# An antibody Fv against a DUF4440 domain-containing protein

The antibody covered a largely hydrophobic surface on a DUF4440 domain-containing protein from Bacillaceae, made up of several β-strands, their neighbouring loops and one side of a helix.

Target sequence: MTYDYQELNDLLANDFLEFGSSGNSYDKKAQLYAVSNRTTTNNSIQFTVTDFNIKLLASYVLLATYRTYRHNDSKLALRSSIWKLNEGKWQMIFHQGTPTT

Starting Fv: VH: EVQLVESGGGLVQPGGSLRLSCAASGFTSSLYVMHWVRQAPGKGLEWVASIMPFYNYKSYADSVKGRFTISADTSKNTAYLQMNSLRAEDTAVYYCARSSIRYFLVGMEYWGQGTLVTVSS VL: DIQMTQSPSSLSASVGDRVTITCRASQSIDPLFAWYQQKPGKAPKLLIYSASYLQSGVPSRFSGSRSGTDFTLTISSLQPEDFATYYCQQGSVTSDNPYTFGQGTKVEIK

Co-folded model of the target and the binder:
């Protein structure tokens, strides 16, 4: 999945944290920098999502869990994200992908 | 200028098929949901189907499962509803609508003006 | 499946009246909930999202609230342009029917 800079800036909370499959952590600044430094025309990446589920953790805090299948290399992953409603918009505060197999 | 335009409605006999299109223009977001919502004459709104194109994630109302298929062509910014095995109760104005992740996929912010589907002998 | 029971189905009111419309969900749901206005021959218009947040361009006389499984749309002082049909909508993504609308409330001039 690829976002442009503006879309990602709106989607991520200022305190966003991601644990990458490589064992590194990334914050919002790191994600915005990465998007700025790659081509915006990478539309060849295709995902299929299954087993999407939402759990209400608190008023206006949601846990999303799902599976992704990346068609490019047939990689399967379990995904989790925590979302919070900030000033009228839902923003991701946490994401982690866990490759399977 | 953001716009959604439906097409493909018309008169069809029971058991027939139609394909609706929803052409989107002026949108810059890549994370969104396209919806089909129908309204029978004099009746309320009924959700039909949704697709999140980037994830190939689709949902259908029970009343249309197995008969209708939603799809999207992101290169044309167009969503489709293939309607098979049509019944009289499928007669309605069909709206397409669009929501973004900022509403966590629920607030249908943009709507087309609808296309009429009439299923009768 | 989550059913939305909207009440009343219709009401008559005068300009300046306070109007309250309620939707009840059949089970506890998240706050992913919206209200729409529809005038005859027109597509619906989003008024309220996430239960209580006002969509851009919507007058401040509209407000939404949530108490348990009850969701309320309030028009604090009804205006002539507010005579329309109003729909609630839930968006629980864990439901087989994740975008269920209420049956509508027609607001008519008294």
């Amino acid at each position: 999945m690829t976002y442009d800079y503006q879309e990602l800036n709106d989607l991520l909370a200022n305190d966003f944290l991601e644990f990458g499959s490589s064992g590194n952590s990334y914050d919002k600044k790191a994600q915005l920098y990465a998007v700025s430094n790659r081509t915006t025309t990478n539309n060849s990446i295709q995902f299929t999502v299954t087993d999407f589920n939402i759990k209400l953790l608190a008023s206006y805090v949601l846990l999303a869990t799902y599976r992704t299948y990346r068609h490019n290399d047939s990689k399967l992953a379990l995904r989790s994200s925590i979302w919070k409603l900030n000033e009228g918009k839902w923003q991701m505060i946490f994401h982690q992908g866990t490759p399977t197999t | 200028e953001v716009q959604l335009v439906e097409s493909g409605g018309g008169l069809v006999q029971p058991g027939g098929s139609l394909r609706l299109s929803c052409a989107a223009s002026g949108f810059t977001s890549s994370l969104y949901v396209m919806h089909w919502v129908r309204q029978a004459p004099g009746k309320g709104l009924e959700w039909v189907a949704s697709i999140m194109p980037f994830y190939n994630y689709k949902s259908y109302a029970d009343s249309v499962k197995g008969r209708f298929t939603i799809s999207a062509d992101t290169s044309k910014n167009t969503a489709y509803l293939q309607m098979n095995s049509l019944r009289a109760e499928d007669t309605a104005v069909y709206y397409c609508a669009r929501s973004s992740i900022r509403y966590f996929l629920v607030g249908m912010e943009y709507w087309g003006q609808g296309t009429l589907v009439t299923v009768s002998s | 499946d989550i059913q939305m029971t909207q009440s009343p189905s219709s009401l008559s009111a005068s300009v300046g009246d306070r109007v309250t419309i309620t939707c009840r969900a059949s089970q506890s749901i998240d706050p992913l909930f919206a209200w729409y206005q529809q005038k005859p021959g027109k597509a619906p218009k989003l008024l309220i999202y996430s239960a209580s947040y006002l969509q851009s361009g919507v007058p401040s006389r509209f407000s939404g609230s949530r108490s348990g499984t009850d969701f309320t749309l309030t028009i604090s002082s009804l205006q002539p342009e507010d005579f329309a049909t109003y729909y609630c909508q839930q968006g629980s993504v864990t439901s087989d029917n994740p975008y269920t609308f209420g049956q509508g409330t027609k607001v008519e001039i008294k």

Numbering is sequential along each chain and follows no antibody scheme. All structures and binding effects were predicted, so experiments might show something different.

## Light-chain Y49I and S50R

Light-chain Tyr49 lay against target Gly88 and hydrogen-bonded to its backbone, while Ser50 bonded to target Trp90. With isoleucine and arginine in their places, predicted binding was reduced. Both bonds disappeared, Arg50 only grazed target Leu56, and the antibody shifted. The original polar pair had probably helped to position it.

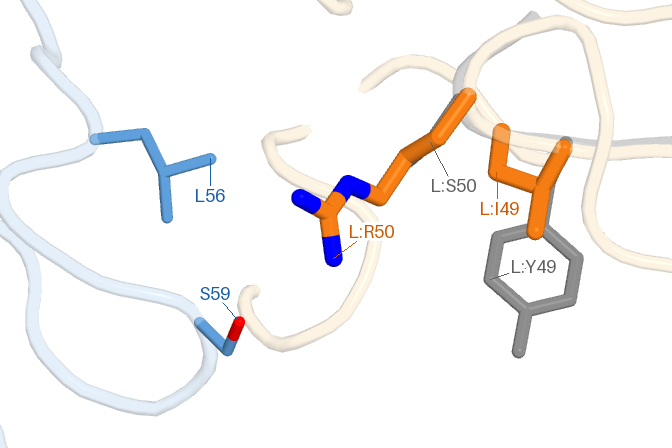
Light-chain Y49I and S50R near target Leu56 and Ser59, with the old binder laid onto the new pose, old side chains in gray, new ones in orange and target residues in blue. In every panel, a dashed line is a polar contact in that particular model; the text goes by what most predictions agree on, which may be fewer bonds.

## Heavy-chain S29N and L31F

Heavy-chain Ser29 and the backbone of Leu31 both hydrogen-bonded to Glu7 on the target helix. The asparagine and phenylalanine mutant was predicted to bind more tightly and became the best design so far. Asn29 scarcely reached Glu7, but Phe31 kept the backbone bond and rested against that glutamate, which may have outweighed the lost serine bond.

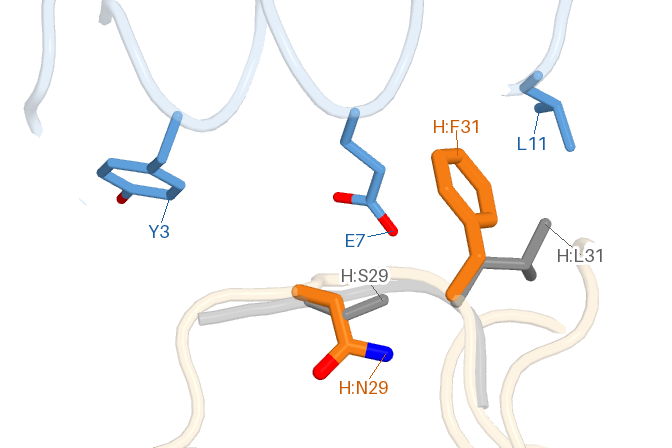
Heavy-chain S29N and L31F with target Tyr3, Glu7 and Leu11.

## Heavy-chain N29S and Y55L

Heavy-chain Asn29, marginal at target Glu7, reverted to serine. Leucine replaced Tyr55, which covered target Phe47 and Val49 and shared a backbone hydrogen bond with the latter. The predicted effect was negative. Ser29 regained its bond, but heavy-chain positions 31 and 55 lost their backbone bonds, and Leu55 touched only Val49. A broad ring may suit this strand better.

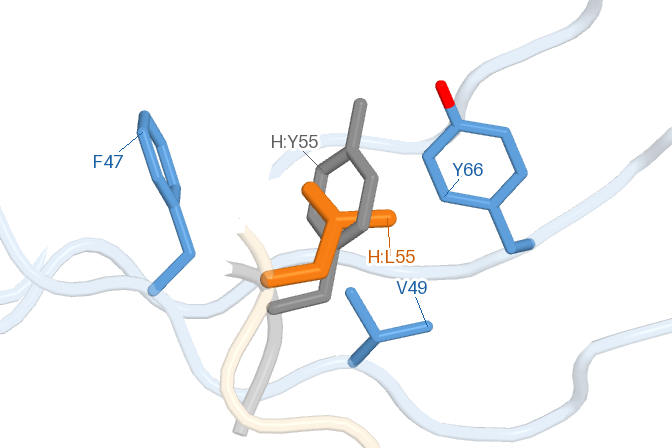
Heavy-chain Y55L with target Phe47, Val49 and Tyr66.

## Heavy-chain F54M and F104V, light-chain V93F

Heavy-chain Phe54 touched target Phe47, and Phe104 sat among target Ile54, Leu62, Trp83 and Trp90. Light-chain Val93 met target Phe52 and Ile54. Together, the replacements were predicted to be deleterious. Met54 made little contact, Phe93 retained only Phe52, and Val104 had no stable partner. Valine was probably too short to reach into the hydrophobic cluster, although its effect was not isolated.

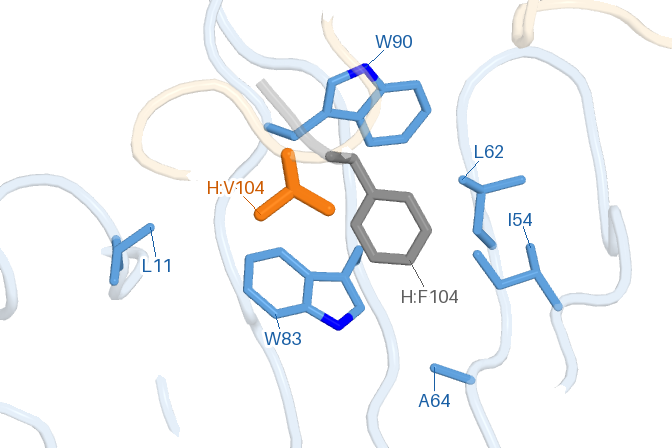
Heavy-chain F104V with target Ile54, Leu62, Trp83 and Trp90.

## Heavy-chain Y55H, light-chain P31Y

Histidine replaced heavy-chain Tyr55 over target Phe47 and Val49, and tyrosine replaced light-chain Pro31 beside target Leu56 and Tyr60. This mutant was predicted to bind more weakly. His55 kept the backbone bond but traded Phe47 for target Met1, while Tyr31 met target Tyr60 and Leu85. Light-chain Tyr49 and Ser50 lost their hydrogen bonds, perhaps disturbed by the larger neighbour.

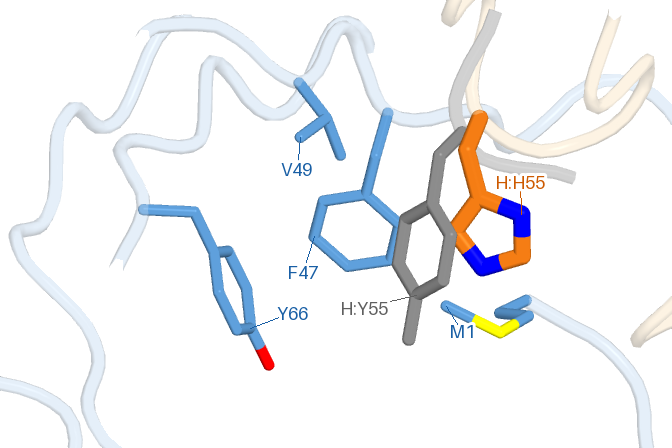
Heavy-chain Y55H with target Met1, Phe47 and Val49.

## Heavy-chain F54P, light-chain P31H

Heavy-chain Phe54, on target Phe47, became proline, and light-chain Pro31, on target Leu56 and Tyr60, became histidine. Predicted binding was reduced. Pro54 only brushed Phe47, and His31 met target Tyr60 and Leu85. The same two light-chain hydrogen bonds vanished, again suggesting that bulk at light-chain position 31 was disruptive.

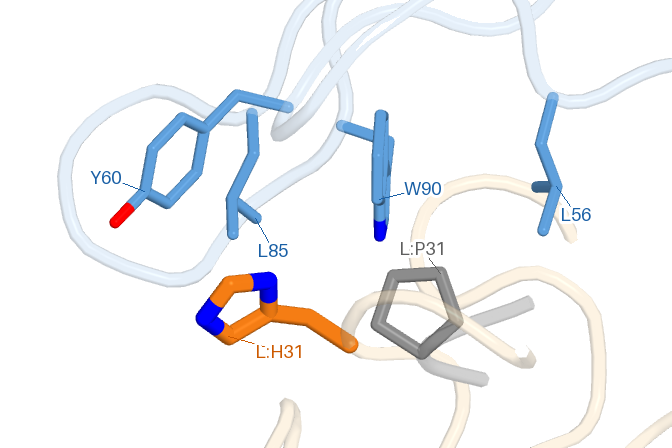
Light-chain P31H with target Leu56, Tyr60, Leu85 and Trp90.

## Heavy-chain Y57R, light-chain D30R and V93P

Heavy-chain Tyr57 contacted target Val49 and Phe52. Light-chain Asp30 skimmed target Ile54, Leu56 and Leu62, and Val93 lay on target Phe52 and Ile54. The predicted effect of replacing all three was strongly negative. No reliable pose emerged, so contacts could not explain the result, though two arginines might be poorly suited to such nonpolar surroundings.

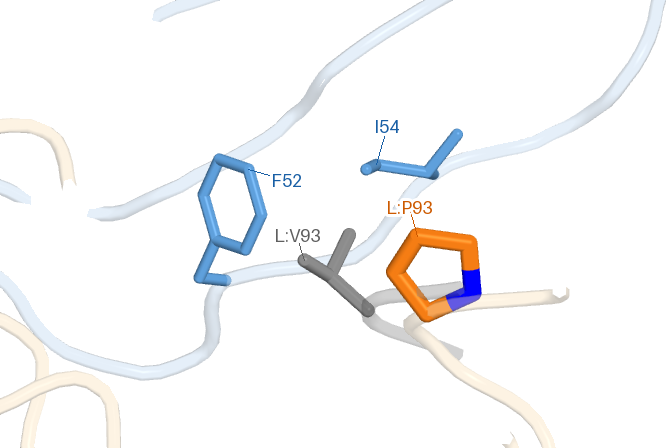
Light-chain V93P with target Phe52 and Ile54.

## Heavy-chain Y55F and R102F

Phenylalanine replaced both heavy-chain Tyr55, on target Phe47 and Val49, and Arg102, whose backbone bonded to that of target Trp90. Predicted binding was essentially unchanged, and the pair was not kept. Phe55 preserved the bond to Val49. Phe102 lost the Trp90 bond but touched target Asp10, Leu11 and Lys89, possibly an even exchange.

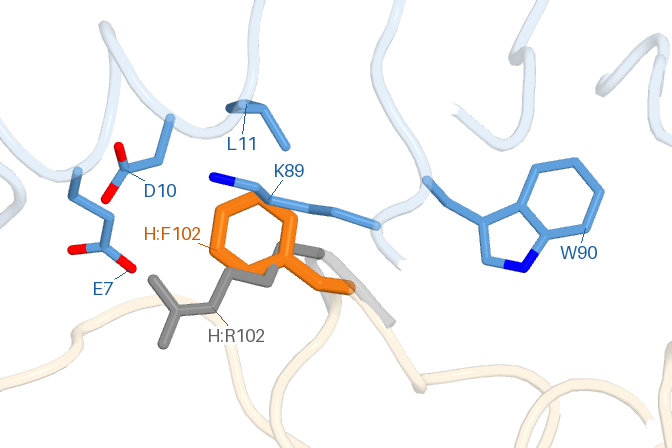
Heavy-chain R102F with target Asp10, Leu11, Lys89 and Trp90.

## Heavy-chain F54Y, light-chain Y53I

Heavy-chain Phe54 rested on target Phe47, and light-chain Tyr53 on target Leu85 and Gly88. Their replacement by tyrosine and isoleucine was predicted to be neutral and was not carried forward. Tyr54 exchanged packing for a backbone hydrogen bond with Phe47, and Ile53 still reached Leu85. Both sites apparently tolerated some variation.

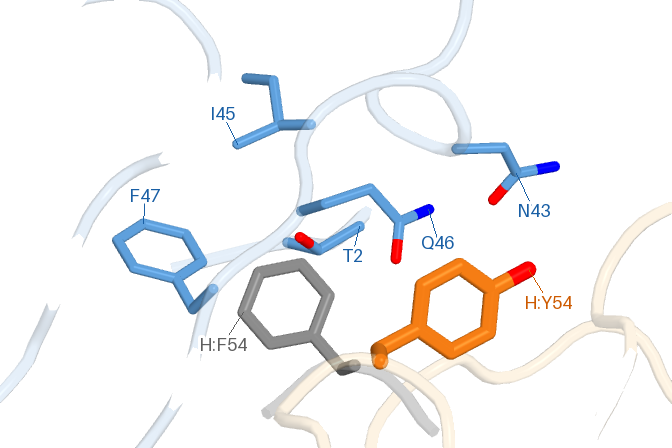
Heavy-chain F54Y with target Thr2, Ile45 and Phe47.

## Heavy-chain F54L and Y57E, light-chain D30S

These replacements affected heavy-chain Phe54 at target Phe47, heavy-chain Tyr57 at target Val49 and Phe52, and the loosely engaged light-chain Asp30. The mutant was predicted to bind far more weakly. Its placement was too uncertain for contacts to be interpreted. Both mutants with a charge at heavy-chain position 57 thus fared badly, hinting that the tyrosine mattered, though each carried other replacements.

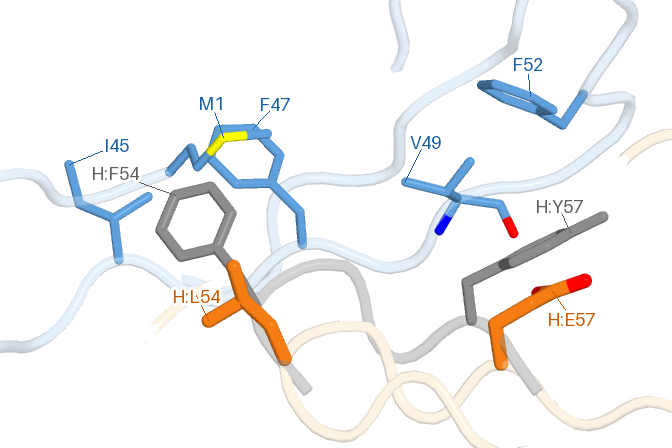
Heavy-chain F54L and Y57E with target Phe47, Val49 and Phe52.

## Heavy-chain N56Q and F104R

Heavy-chain Asn56, lightly touching target Phe47 and Thr48, became glutamine, and Phe104, amid target Ile54, Leu62, Trp83 and Trp90, became arginine. Predicted binding was greatly reduced. Gln56 remained peripheral, Arg104 found no lasting contact, and the antibody moved, losing the bonds from light-chain Tyr49 and Ser50. The hydrophobic cluster probably could not accommodate a charge.

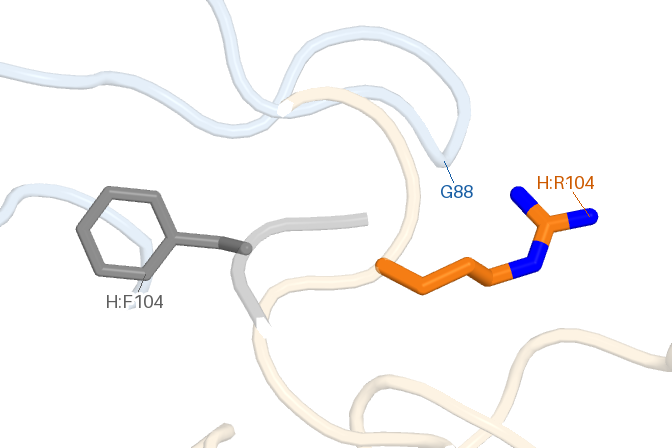
Heavy-chain F104R with target Gly88, the old binder laid onto the new pose.

## Heavy-chain F54I and Y103Q

Heavy-chain Phe54 contacted target Phe47, whereas Tyr103 hardly reached target Trp90. Introducing isoleucine and glutamine was predicted to be neutral, leaving the best design so far in place. Ile54 touched target Met1 instead, and Gln103 stayed marginal. Heavy-chain Arg102 lost its backbone bond to Trp90, suggesting that neither this bond nor the two rings were essential.

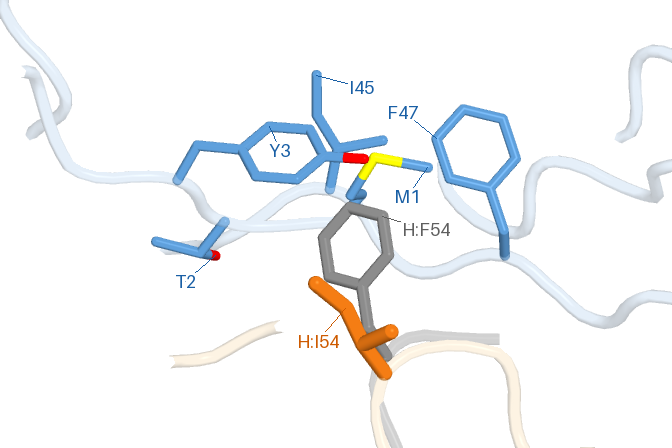
Heavy-chain F54I with target Met1, Tyr3 and Phe47.

## Heavy-chain S30V, F31L and Y55F

Heavy-chain Ser30 and Phe31 held target Glu7 through their backbones, and Tyr55 lay over target Phe47 and Val49. With valine, the original leucine and phenylalanine, predicted binding was improved, and all three were carried forward. The backbone bonds survived, while Val30 added contacts with target Met1 and Thr2, and Leu31 with target Tyr3. Since Phe55 reproduced the tyrosine's contacts, wider coverage of the target's N-terminus was a plausible explanation.

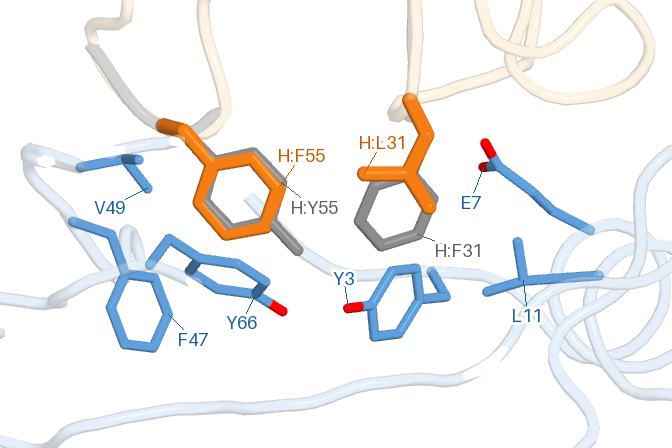
Heavy-chain Y55F and F31L with target Tyr3, Glu7, Phe47 and Val49.

## Heavy-chain I101P, light-chain D30Y

Proline replaced heavy-chain Ile101 against target Leu11 and Trp83, and tyrosine replaced light-chain Asp30, which skimmed target Ile54, Leu56 and Leu62. The pair was predicted to be beneficial and was retained. Pro101 kept the same partners. Tyr30 lay along target Ile54, Lys55 and Leu56 and bonded to the Ile54 backbone, while light-chain Ser50 gained a bond to target Tyr60. The tyrosine probably covered underused surface, and proline may have stiffened its loop, but their contributions were not separated.

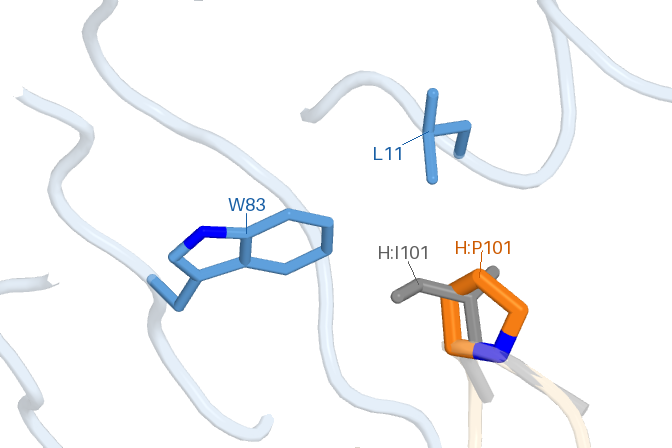
Heavy-chain I101P with target Leu11 and Trp83.

## Heavy-chain V30S, F54G and P101I

Heavy-chain Val30, now on target Thr2 and Tyr3, and Pro101, on target Leu11 and Trp83, reverted to serine and isoleucine. Glycine replaced heavy-chain Phe54, which touched target Tyr3 and Phe47. The combination was predicted to be strongly deleterious. Ile101 kept its partners, Ser30 traded packing for another bond to target Glu7, and Gly54 made almost no contact. Heavy-chain Asn29 and Asn56 also loosened from target Glu7 and Thr48. Lost nonpolar surface and greater loop flexibility may both have contributed.

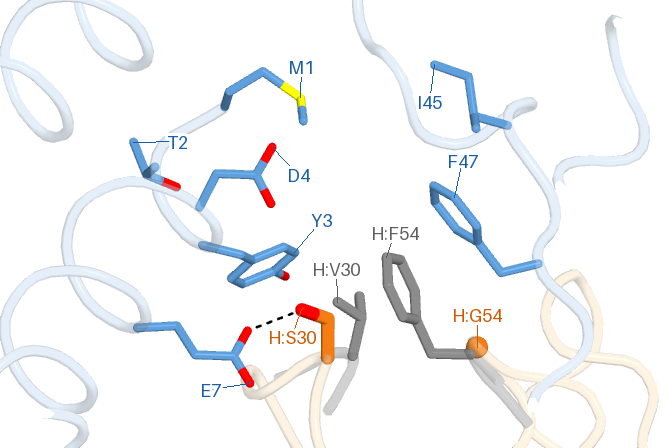
Heavy-chain V30S and F54G with target Thr2, Tyr3, Glu7 and Phe47.

## The resulting design and the target's preferences

The best design overall carried heavy-chain S29N, S30V, Y55F and I101P with light-chain D30Y. It had a confidently modelled interface and was predicted to bind far more tightly than the starting Fv.

Final Fv: VH: EVQLVESGGGLVQPGGSLRLSCAASGFTNVLYVMHWVRQAPGKGLEWVASIMPFFNYKSYADSVKGRFTISADTSKNTAYLQMNSLRAEDTAVYYCARSSPRYFLVGMEYWGQGTLVTVSS VL: DIQMTQSPSSLSASVGDRVTITCRASQSIYPLFAWYQQKPGKAPKLLIYSASYLQSGVPSRFSGSRSGTDFTLTISSLQPEDFATYYCQQGSVTSDNPYTFGQGTKVEIK

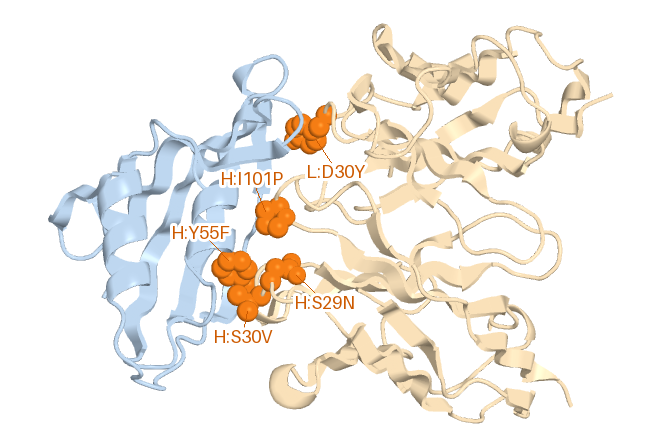
The final complex, with the target in pale blue, the binder in pale orange and side chains that differ from the start as orange spheres.

Because replacements always came in groups, preferences at single positions remain inferences. The predictions favored hydrophobic rings along the target's strands: heavy-chain Phe104 in the cluster around target Trp83 and Trp90, heavy-chain Tyr57 by target Phe52, phenylalanine or tyrosine at heavy-chain position 55 by target Val49, and light-chain Tyr30 along target Ile54 to Leu56. Near the helix, they favored nonpolar residues at heavy-chain positions 30, 31 and 101, with the first two bonding to target Glu7 through their backbones. They also favored keeping light-chain Tyr49 and Ser50 as hydrogen-bonding partners of target Gly88 and Trp90.

Heavy-chain positions 102 and 103 appeared permissive, and position 54 accepted tyrosine or isoleucine. The predictions disfavored designs with a charge at heavy-chain position 57 or 104, a much smaller residue at heavy-chain position 54 or 104, or an aromatic ring in place of the compact light-chain Pro31.